Side-chain swaps in a minibinder against a Caulobacter DUF86 protein

The site on this DUF86 domain-containing protein from Caulobacter mixes aliphatic helical surfaces, a proline-rich loop and scattered charges. A 65-residue helical binder must cover the nonpolar surface without stranding polar groups away from water. All structures and binding effects described here are computed, and none is measured.

Target sequence: MSKTSRDAAARLGDIEKAIQRIRLYPAGLDADGLEASFMAFDAVLMNIQVIGESVSKLPDSLKAVVDPAPPWTQIVAVRNLVSHGYPDVDPDVIWTIVTTRLEDLEVAVDQMSRALATR

Starting binder: SPNPFTPEEQAIADRMIAKLRRERAEVIANGGDPEIIRDIDAVLEFLEHPEKFANPLAKLLLPAL

In silico complex, binder last:
């Protein structure tokens, strides 16, 4: 496996680990509990930022295999804005994403991992 | 296509649109860094026109804002 392929595989692994942490930290909480736990809330936001950074470092050709296309530009833009300062974030929306949307991201990661393995 | 936001998600989006518009104006007043403006405008495009973004992952953008 080439250096470029090893780097891409490492970035996909980082995204997978961030997804696992986002599921782990709020486990057993509801939206009110997540808001009250500054550690869990900050940990979720930090791992969302890890995902955005890892996405920005993936090759465009690999991201192109995901169809329909995720808003990759917007994901990177959000990461850049978060590093400027934390925006106010609605705990109810984070709770919804933790419970419903990480599967979609895992599917996208699987698609990219499969494409990488066949190169 | 229809607006993909629920009423709850729309309320979050409206608050974030207002915040990003204020931040955009402040950035312009402080020198207008084009990279920051570009990133703000990319996120505003999603929030104001979510129907253009078919992939369900688009909703991950709301909580990061």
């Amino acid at each position: 496996m080439s250096k470029t392929s090893r780097d891409a595989a490492a970035r996909l692994g980082d995204i997978e680990k961030a997804i696992q942490r986002i599921r782990l930290y709020p486990a057993g909480l509801d939206a009110d509990g997540l808001e009250a736990s500054f550690m869990a809330f900050d940990a979720v936001l930090m791992n969302i930022q890890v995902i955005g950074e890892s996405v920005s470092k993936l090759p465009d050709s690999l991201k192109a295999v995901v169809d329909p296309a995720p808003p990759w530009t917007q994901i990177v833009a959000v990461r850049n804005l978060v590093s400027h300062g934390y925006p106010d974030v609605d705990p109810d929306v984070i709770w919804t994403i933790v419970t419903t949307r990480l599967e979609d991201l895992e599917v996208a990661v699987d698609q990219m991992s499969r494409a990488l393995a066949t190169r | 296509s229809p607006n993909p936001f629920t009423p709850e998600e729309q309320a979050i989006a409206d608050r974030m649109i207002a915040k990003l518009r204020r931040e955009r104006a402040e950035v312009i007043a402080n020198g207008g860094d084009p990279e920051i403006i570009r990133d703000i405008d990319a996120v505003l495009e999603f929030l104001e026109h979510p129907e253009k973004f078919a992939n369900p992952l688009a909703k991950l953008l709301l909580p990061a804002l």

Each mutant is built on the incumbent, the best design so far, and compared with it. Swapped residues belong to the binder, and the residues they touch belong to the target.

(1) Pro56→Arg and Ala64→Met replace a loop proline resting on target Asp104 and an alanine grazing Ile48, Val78, Val82 and Pro87. Relative to the starting design, the mutant is predicted to bind worse. No reliable bound arrangement emerges, and neither swap can be singled out.

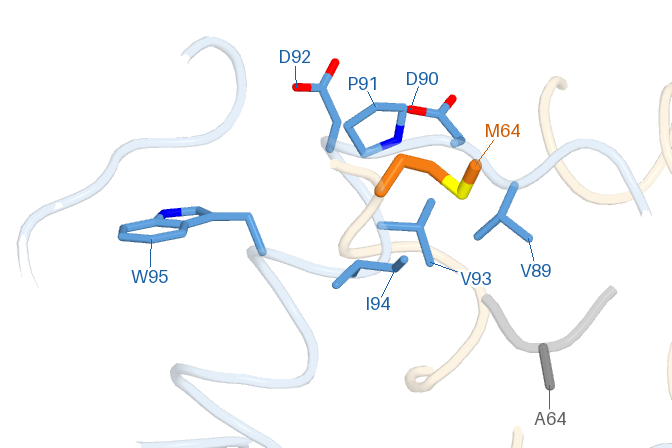
Ala64→Met overlaid near target Val93 and Ile94, with the old side chain gray, the new one orange and target residues blue. These views use one predicted model apiece and draw its polar contacts as dashes; only those that persist from model to model count as bonds in the text.

(2) Ile12→Met and Leu60→Ile alter residues that lie against target Val93 and against Ile97 and Leu105, respectively. Predicted binding deteriorates. The binder's placement becomes uncertain; both swaps stay hydrophobic, so side-chain shape may matter at one or both positions.

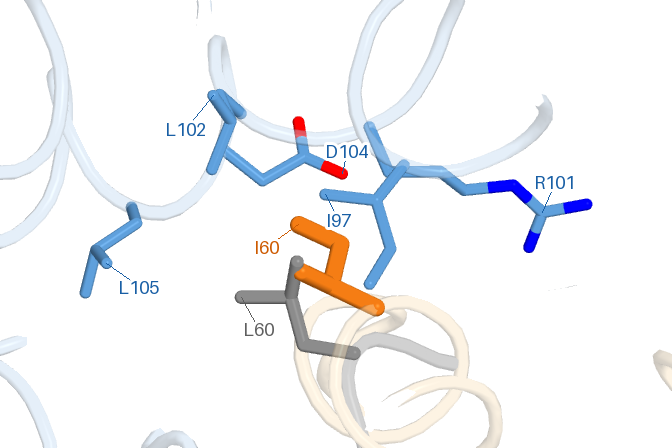
Leu60→Ile beside target Ile97, Arg101 and Leu105.

(3) Glu23→Arg reverses a charge in the first helix, at a position with no stable target contact. The computed direction is steeply downward. The mutant finds no dependable pose, which the contacts do not explain.

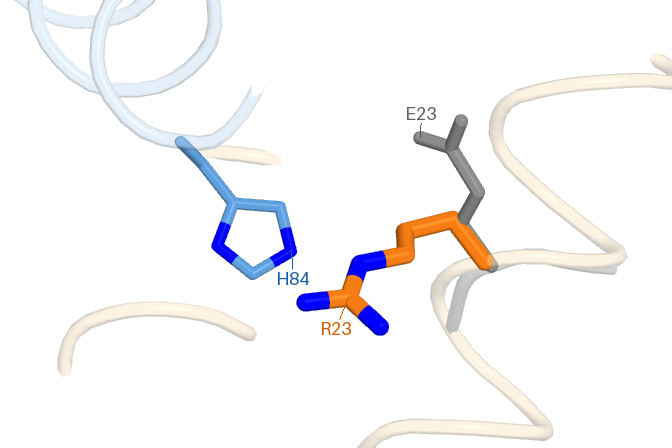
Glu23→Arg overlaid near target His84.

(4) Glu23→Arg returns with Lys59→Phe, which replaces a third-helix lysine close to the like-charged target Arg101. This mutant is predicted to bind better and becomes the incumbent. Phe59 only brushes Thr96 and Ile97, and Arg23 has no steady partner. The binder shifts, its Arg15 forming a salt bridge with target Asp92 and its Phe46 meeting Pro71 and Gln74. Since Arg23 alone fares badly, the gain points to Phe59, perhaps partly through relief of charge repulsion.

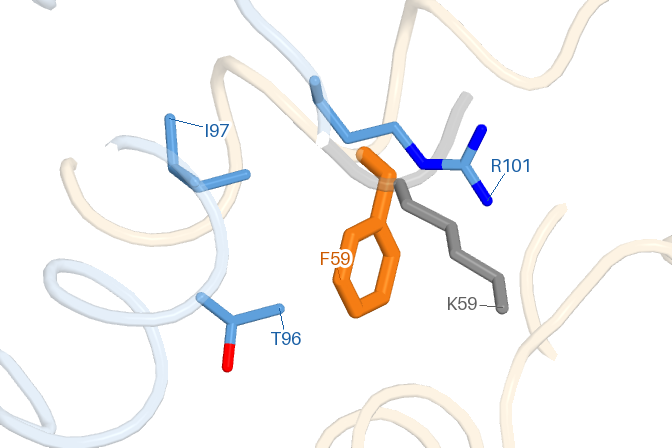
Lys59→Phe with target Thr96, Ile97 and Arg101.

(5) Phe53→Ser removes a loop aromatic that covers target Pro71 and Gln74. Predicted binding deteriorates sharply. No trustworthy pose remains, suggesting that the ring anchors the binder's loop in a way that a small polar group cannot.

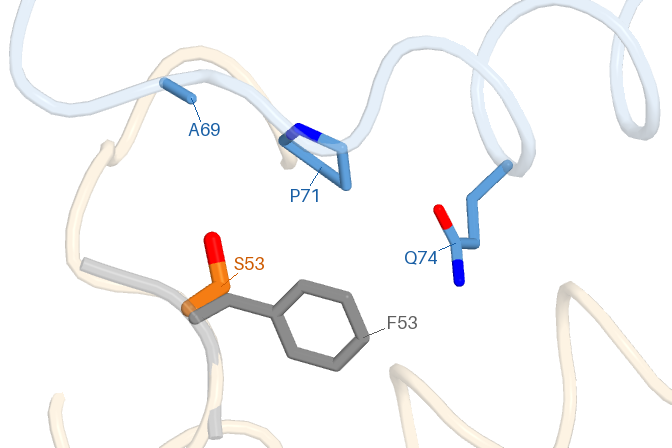
Phe53→Ser near target Ala69, Pro71 and Gln74.

(6) Asn55→Tyr changes a loop residue that hydrogen-bonds to the backbone of target Pro68 and touches Pro68, Ala69 and Pro70. The computed trend is upward, and the swap is kept. Tyrosine preserves those interactions and adds Pro71 and Asp104, while a shift in pose brings binder Phe59 onto Pro71. Aromatic faces pack well against proline rings, so the likely advantage is broader coverage with the hydrogen bond intact.

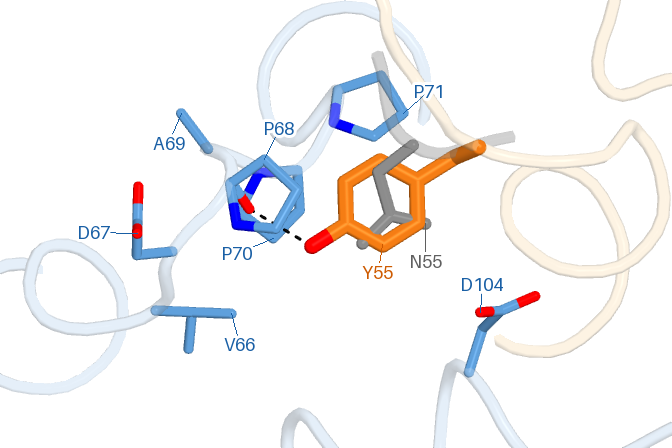
Asn55→Tyr along target Pro68, Ala69, Pro70 and Pro71, with Asp104.

(7) Arg23→Leu replaces an arginine that now rests on target Tyr86. The mutant is expected to bind about the same, and the incumbent stays. Leucine also meets Tyr86, so this contact appears not to need a charge.

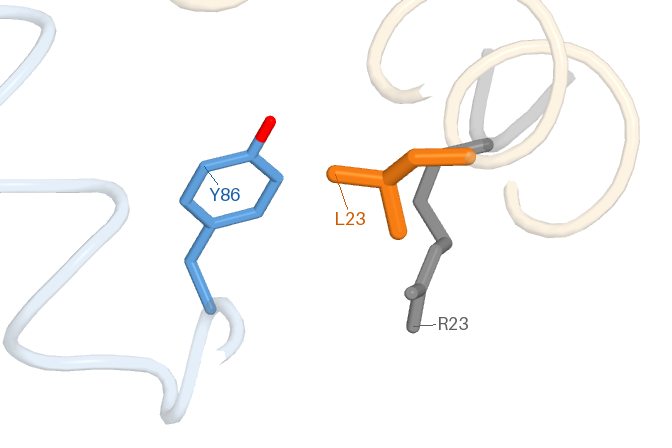
Arg23→Leu beside target Tyr86.

(8) Phe59→Val shrinks a residue now seated among target Pro70, Pro71, Ile75, Asp104, Leu105 and Ala108. Modelled binding falls far below the incumbent's. Valine merely skims Val93 and Ile97, the binder moves, and its Tyr55 loses the backbone hydrogen bond. A short, branched side chain seems unable to fill the ring's place.

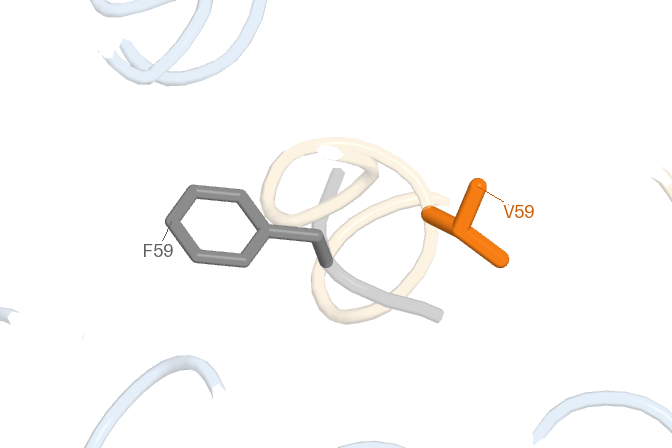
Phe59→Val overlaid, with no target residue near enough to be drawn.

(9) Asp14→Glu lengthens a residue with no steady partner, while Phe59→Ala removes the same well-seated ring. The predicted effect is a large decline. Neither new residue holds a target contact. Loss of the ring is the likelier cause, given the valine result, although Glu14 is not tested alone.

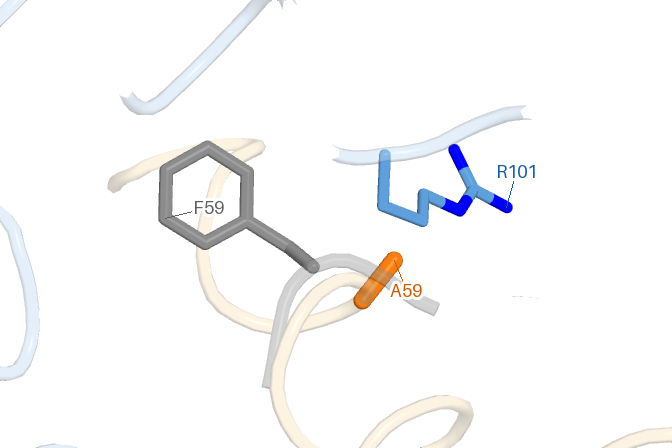
Phe59→Ala overlaid near target Arg101.

(10) Lys19→Arg changes a residue without stable contacts, and Leu60→Glu replaces one now lying on target Gln74, Ile75 and Val78. The mutant is predicted to bind much worse. It has no well-defined pose. Burying a carboxylate on this largely nonpolar patch would be costly, but the two swaps are not separated.

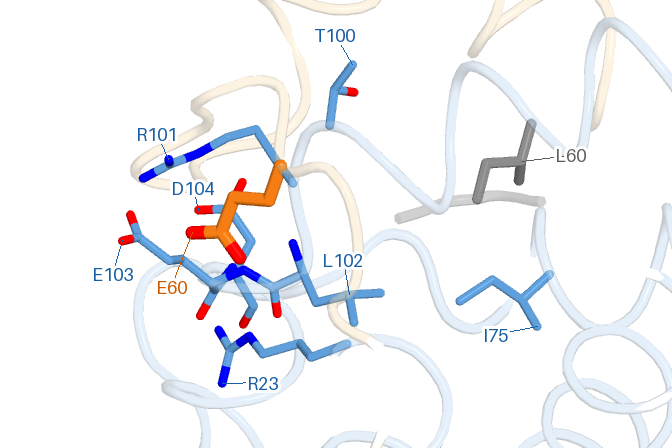
Leu60→Glu overlaid near target Ile75, Arg101 and Asp104.

(11) Ala64→Glu replaces a methyl group that sits against target Val78. Predicted binding drops steeply. Glutamate only grazes Val93, and in the shifted pose binder Tyr55 loses its hydrogen bond to Pro68. The position appears poorly suited to a larger, charged side chain.

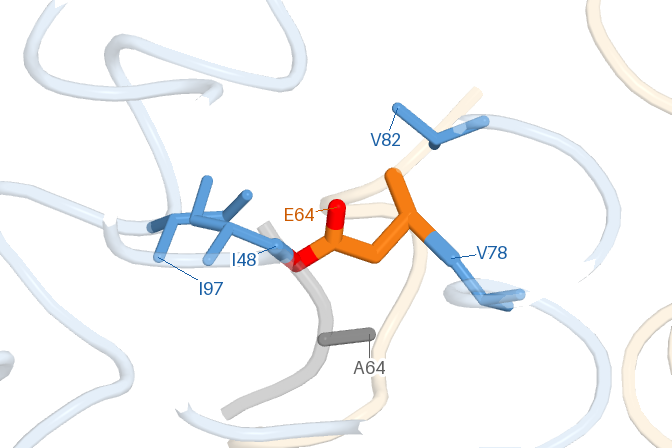
Ala64→Glu overlaid among target Ile48, Val78, Val82 and Ile97.

(12) Leu60→Met alters the contact with target Gln74, Ile75 and Val78, and Leu65→Arg replaces a terminal residue lightly touching Ile48, Gln49, Val82 and Ile94. The computed direction is strongly downward. The binder shifts, Met60 keeps only Gln74, and Arg65 finds no steady partner. Both positions give up nonpolar contact, so either could be responsible.

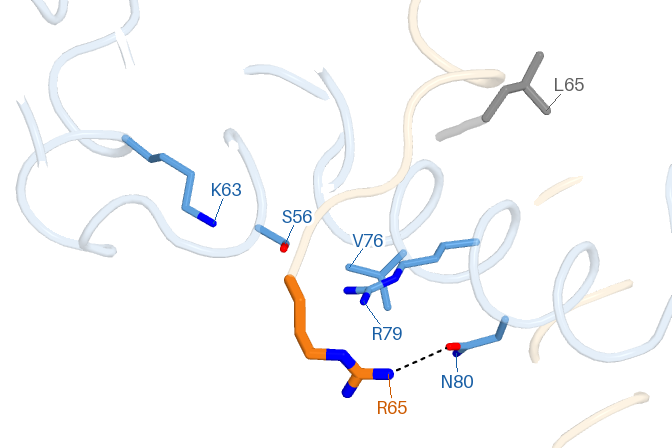
Leu65→Arg overlaid near target Val76, Arg79 and Asn80.

(13) Lys19→Arg, again at a position without stable contacts, accompanies Tyr55→Trp, which enlarges the ring spanning target Pro68 through Pro71 and Asp104. Relative to the incumbent, the mutant is expected to bind worse. Tryptophan adds Val66 and a hydrogen bond to the Ala69 backbone, but binder Phe59 loses Pro71 and Ala108. The bigger ring may gain at its neighbor's expense, though an effect of Arg19 cannot be excluded.

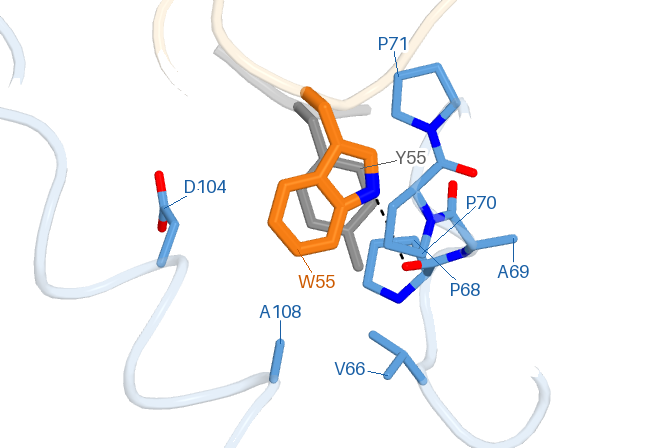
Tyr55→Trp with target Val66, Pro68, Ala69, Pro70 and Pro71.

(14) Glu45→Gln neutralizes a second-helix residue that scarcely reaches target Gln74. Predicted binding holds steady, and the swap is not kept. Glutamine makes the same marginal contact, so the charge seems to matter little.

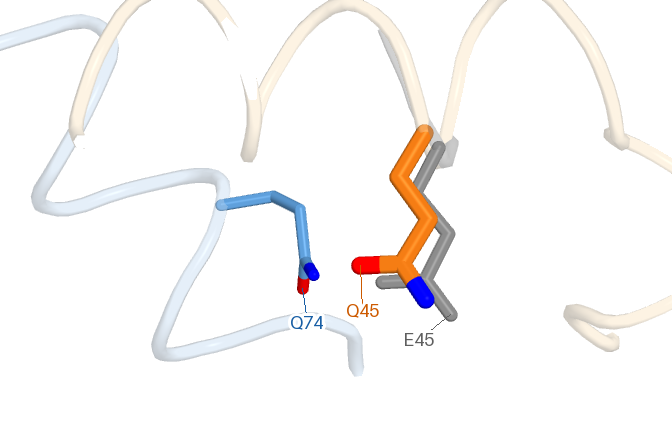
Glu45→Gln beside target Gln74.

(15) Ile36→Phe enlarges a residue skimming target Leu81 and His84, while Tyr55→Leu removes the ring on the proline-rich loop. The modelled result is a large decline. Phe36 settles against His84, but Leu55 touches only Pro70 and cannot make tyrosine's hydrogen bond. That loss plausibly outweighs any gain at position 36.

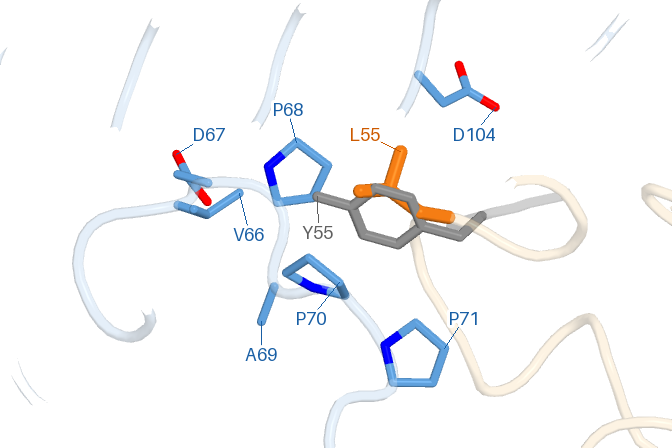
Tyr55→Leu along target Pro68, Ala69, Pro70 and Pro71.

(16) Pro63→Leu changes a third-helix residue that contacts target Val55 and Ile75 and hydrogen-bonds through its backbone to Arg79. The mutant is predicted to bind better and becomes the incumbent. Leucine retains all of these and also reaches Trp72 and Leu105, although binder Phe59 gives up Ile75 and Ala108. The longer side chain likely fills this hydrophobic recess more completely, and leucine also suits a helix better than proline does.

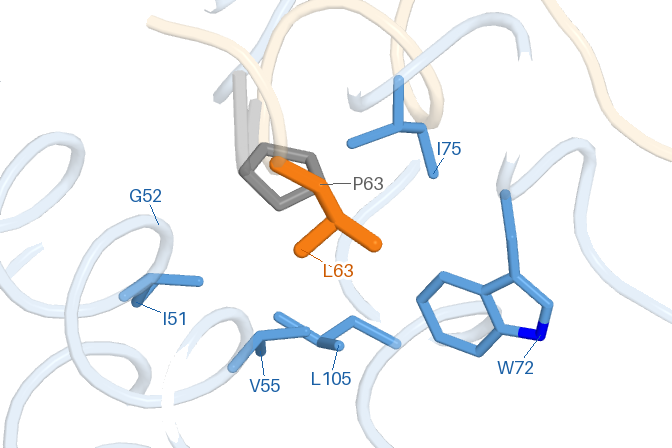
Pro63→Leu among target Val55, Trp72, Ile75 and Leu105.

(17) Ala64→Val enlarges a residue now touching target Ile75 and Val78. Predicted binding deteriorates. Valine adds Arg79, but the adjacent binder Leu63 loses Leu105. Together with the glutamate result, this suggests that there is little room beyond a methyl group.

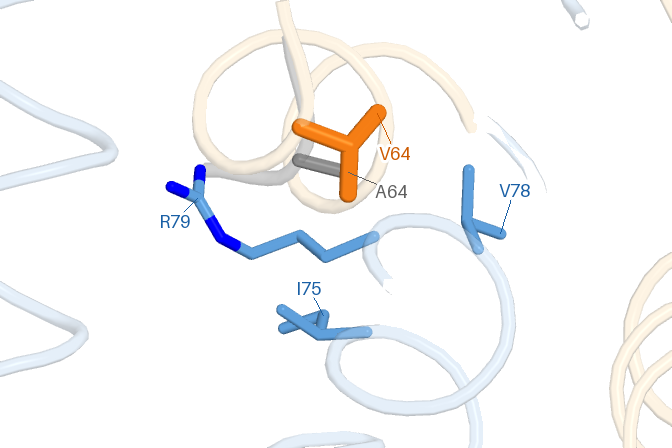
Ala64→Val beside target Ile75, Val78 and Arg79.

(18) Tyr55→Ile replaces the ring that spans the target's proline-rich loop and bonds to the Pro68 backbone. The computed trend is sharply downward. Isoleucine touches only Pro68 and Pro71, without the hydrogen bond, and binder Phe59 loses Pro71. As the leucine mutant also suggests, hydrophobicity alone seems insufficient here.

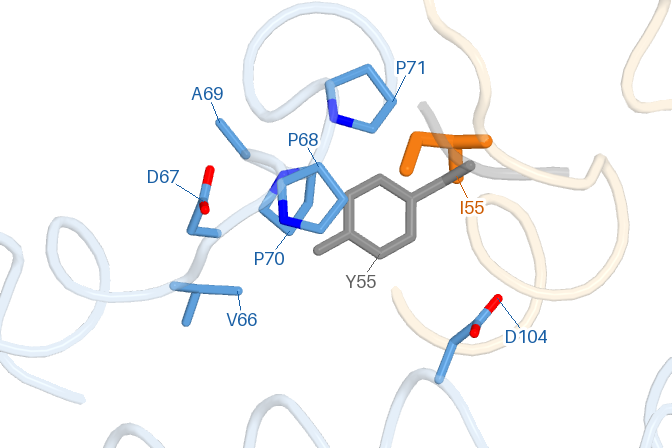
Tyr55→Ile along target Pro68, Ala69, Pro70 and Pro71.

(19) Ala58→Phe enlarges a residue against target Arg101, and Phe59→Met replaces the ring on Pro70, Pro71, Asp104 and Leu105. The mutant is expected to bind much worse. Phe58 meets Ile97, while Met59 keeps Asp104 and Leu105 but neither proline, and binder Leu62 and Leu63 each lose a leucine partner. This fits a need for the ring at 59, although the bulk at 58 may also contribute.

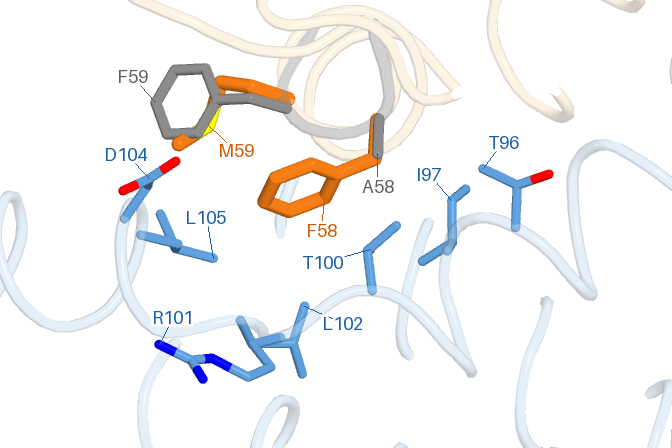
Ala58→Phe and Phe59→Met near target Ile97, Arg101, Asp104 and Leu105.

The best design overall is mutant 16, carrying Glu23→Arg, Asn55→Tyr, Lys59→Phe and Pro63→Leu. It is predicted to bind far better than the starting design, with a confidently modelled interface.

Final binder: SPNPFTPEEQAIADRMIAKLRRRRAEVIANGGDPEIIRDIDAVLEFLEHPEKFAYPLAFLLLLAL

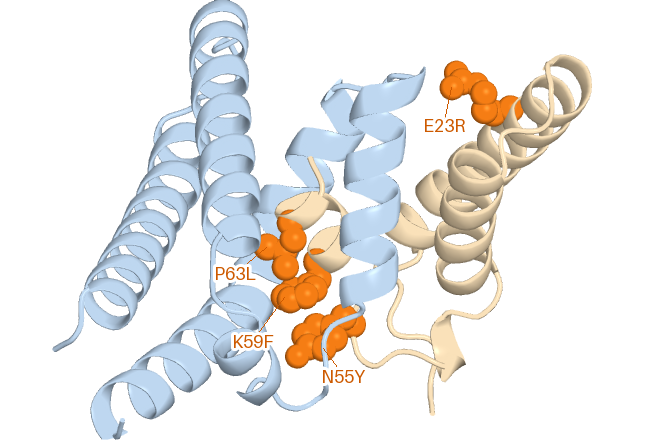
The final complex, with the target pale blue, the binder pale orange and side chains that differ from the start as orange spheres.

The predictions favor aromatic rings around the target's proline-rich loop: binder Phe53 on Pro71 and Gln74, Phe59 between the prolines and Leu105, and Tyr55 covering the loop while hydrogen-bonding to the Pro68 backbone. On the target's helices they favor aliphatic side chains of matched size, with Leu63 reaching Trp72 and Leu105, and Leu60 and a small Ala64 against Ile75 and Val78. Binder Leu62, Asp39 and Val43 also carry the modelled interface, but are never varied.

Binder position 45 appears indifferent to charge, and position 23 accepts leucine or arginine once Tyr55 and Phe59 are present. The predictions argue against trading the rings for small or aliphatic residues, enlarging Ala64, or placing charges against the nonpolar patches, though the evidence at positions 60 and 65 comes only from paired swaps. They also caution against extra contacts at one position that cost a neighbor its packing.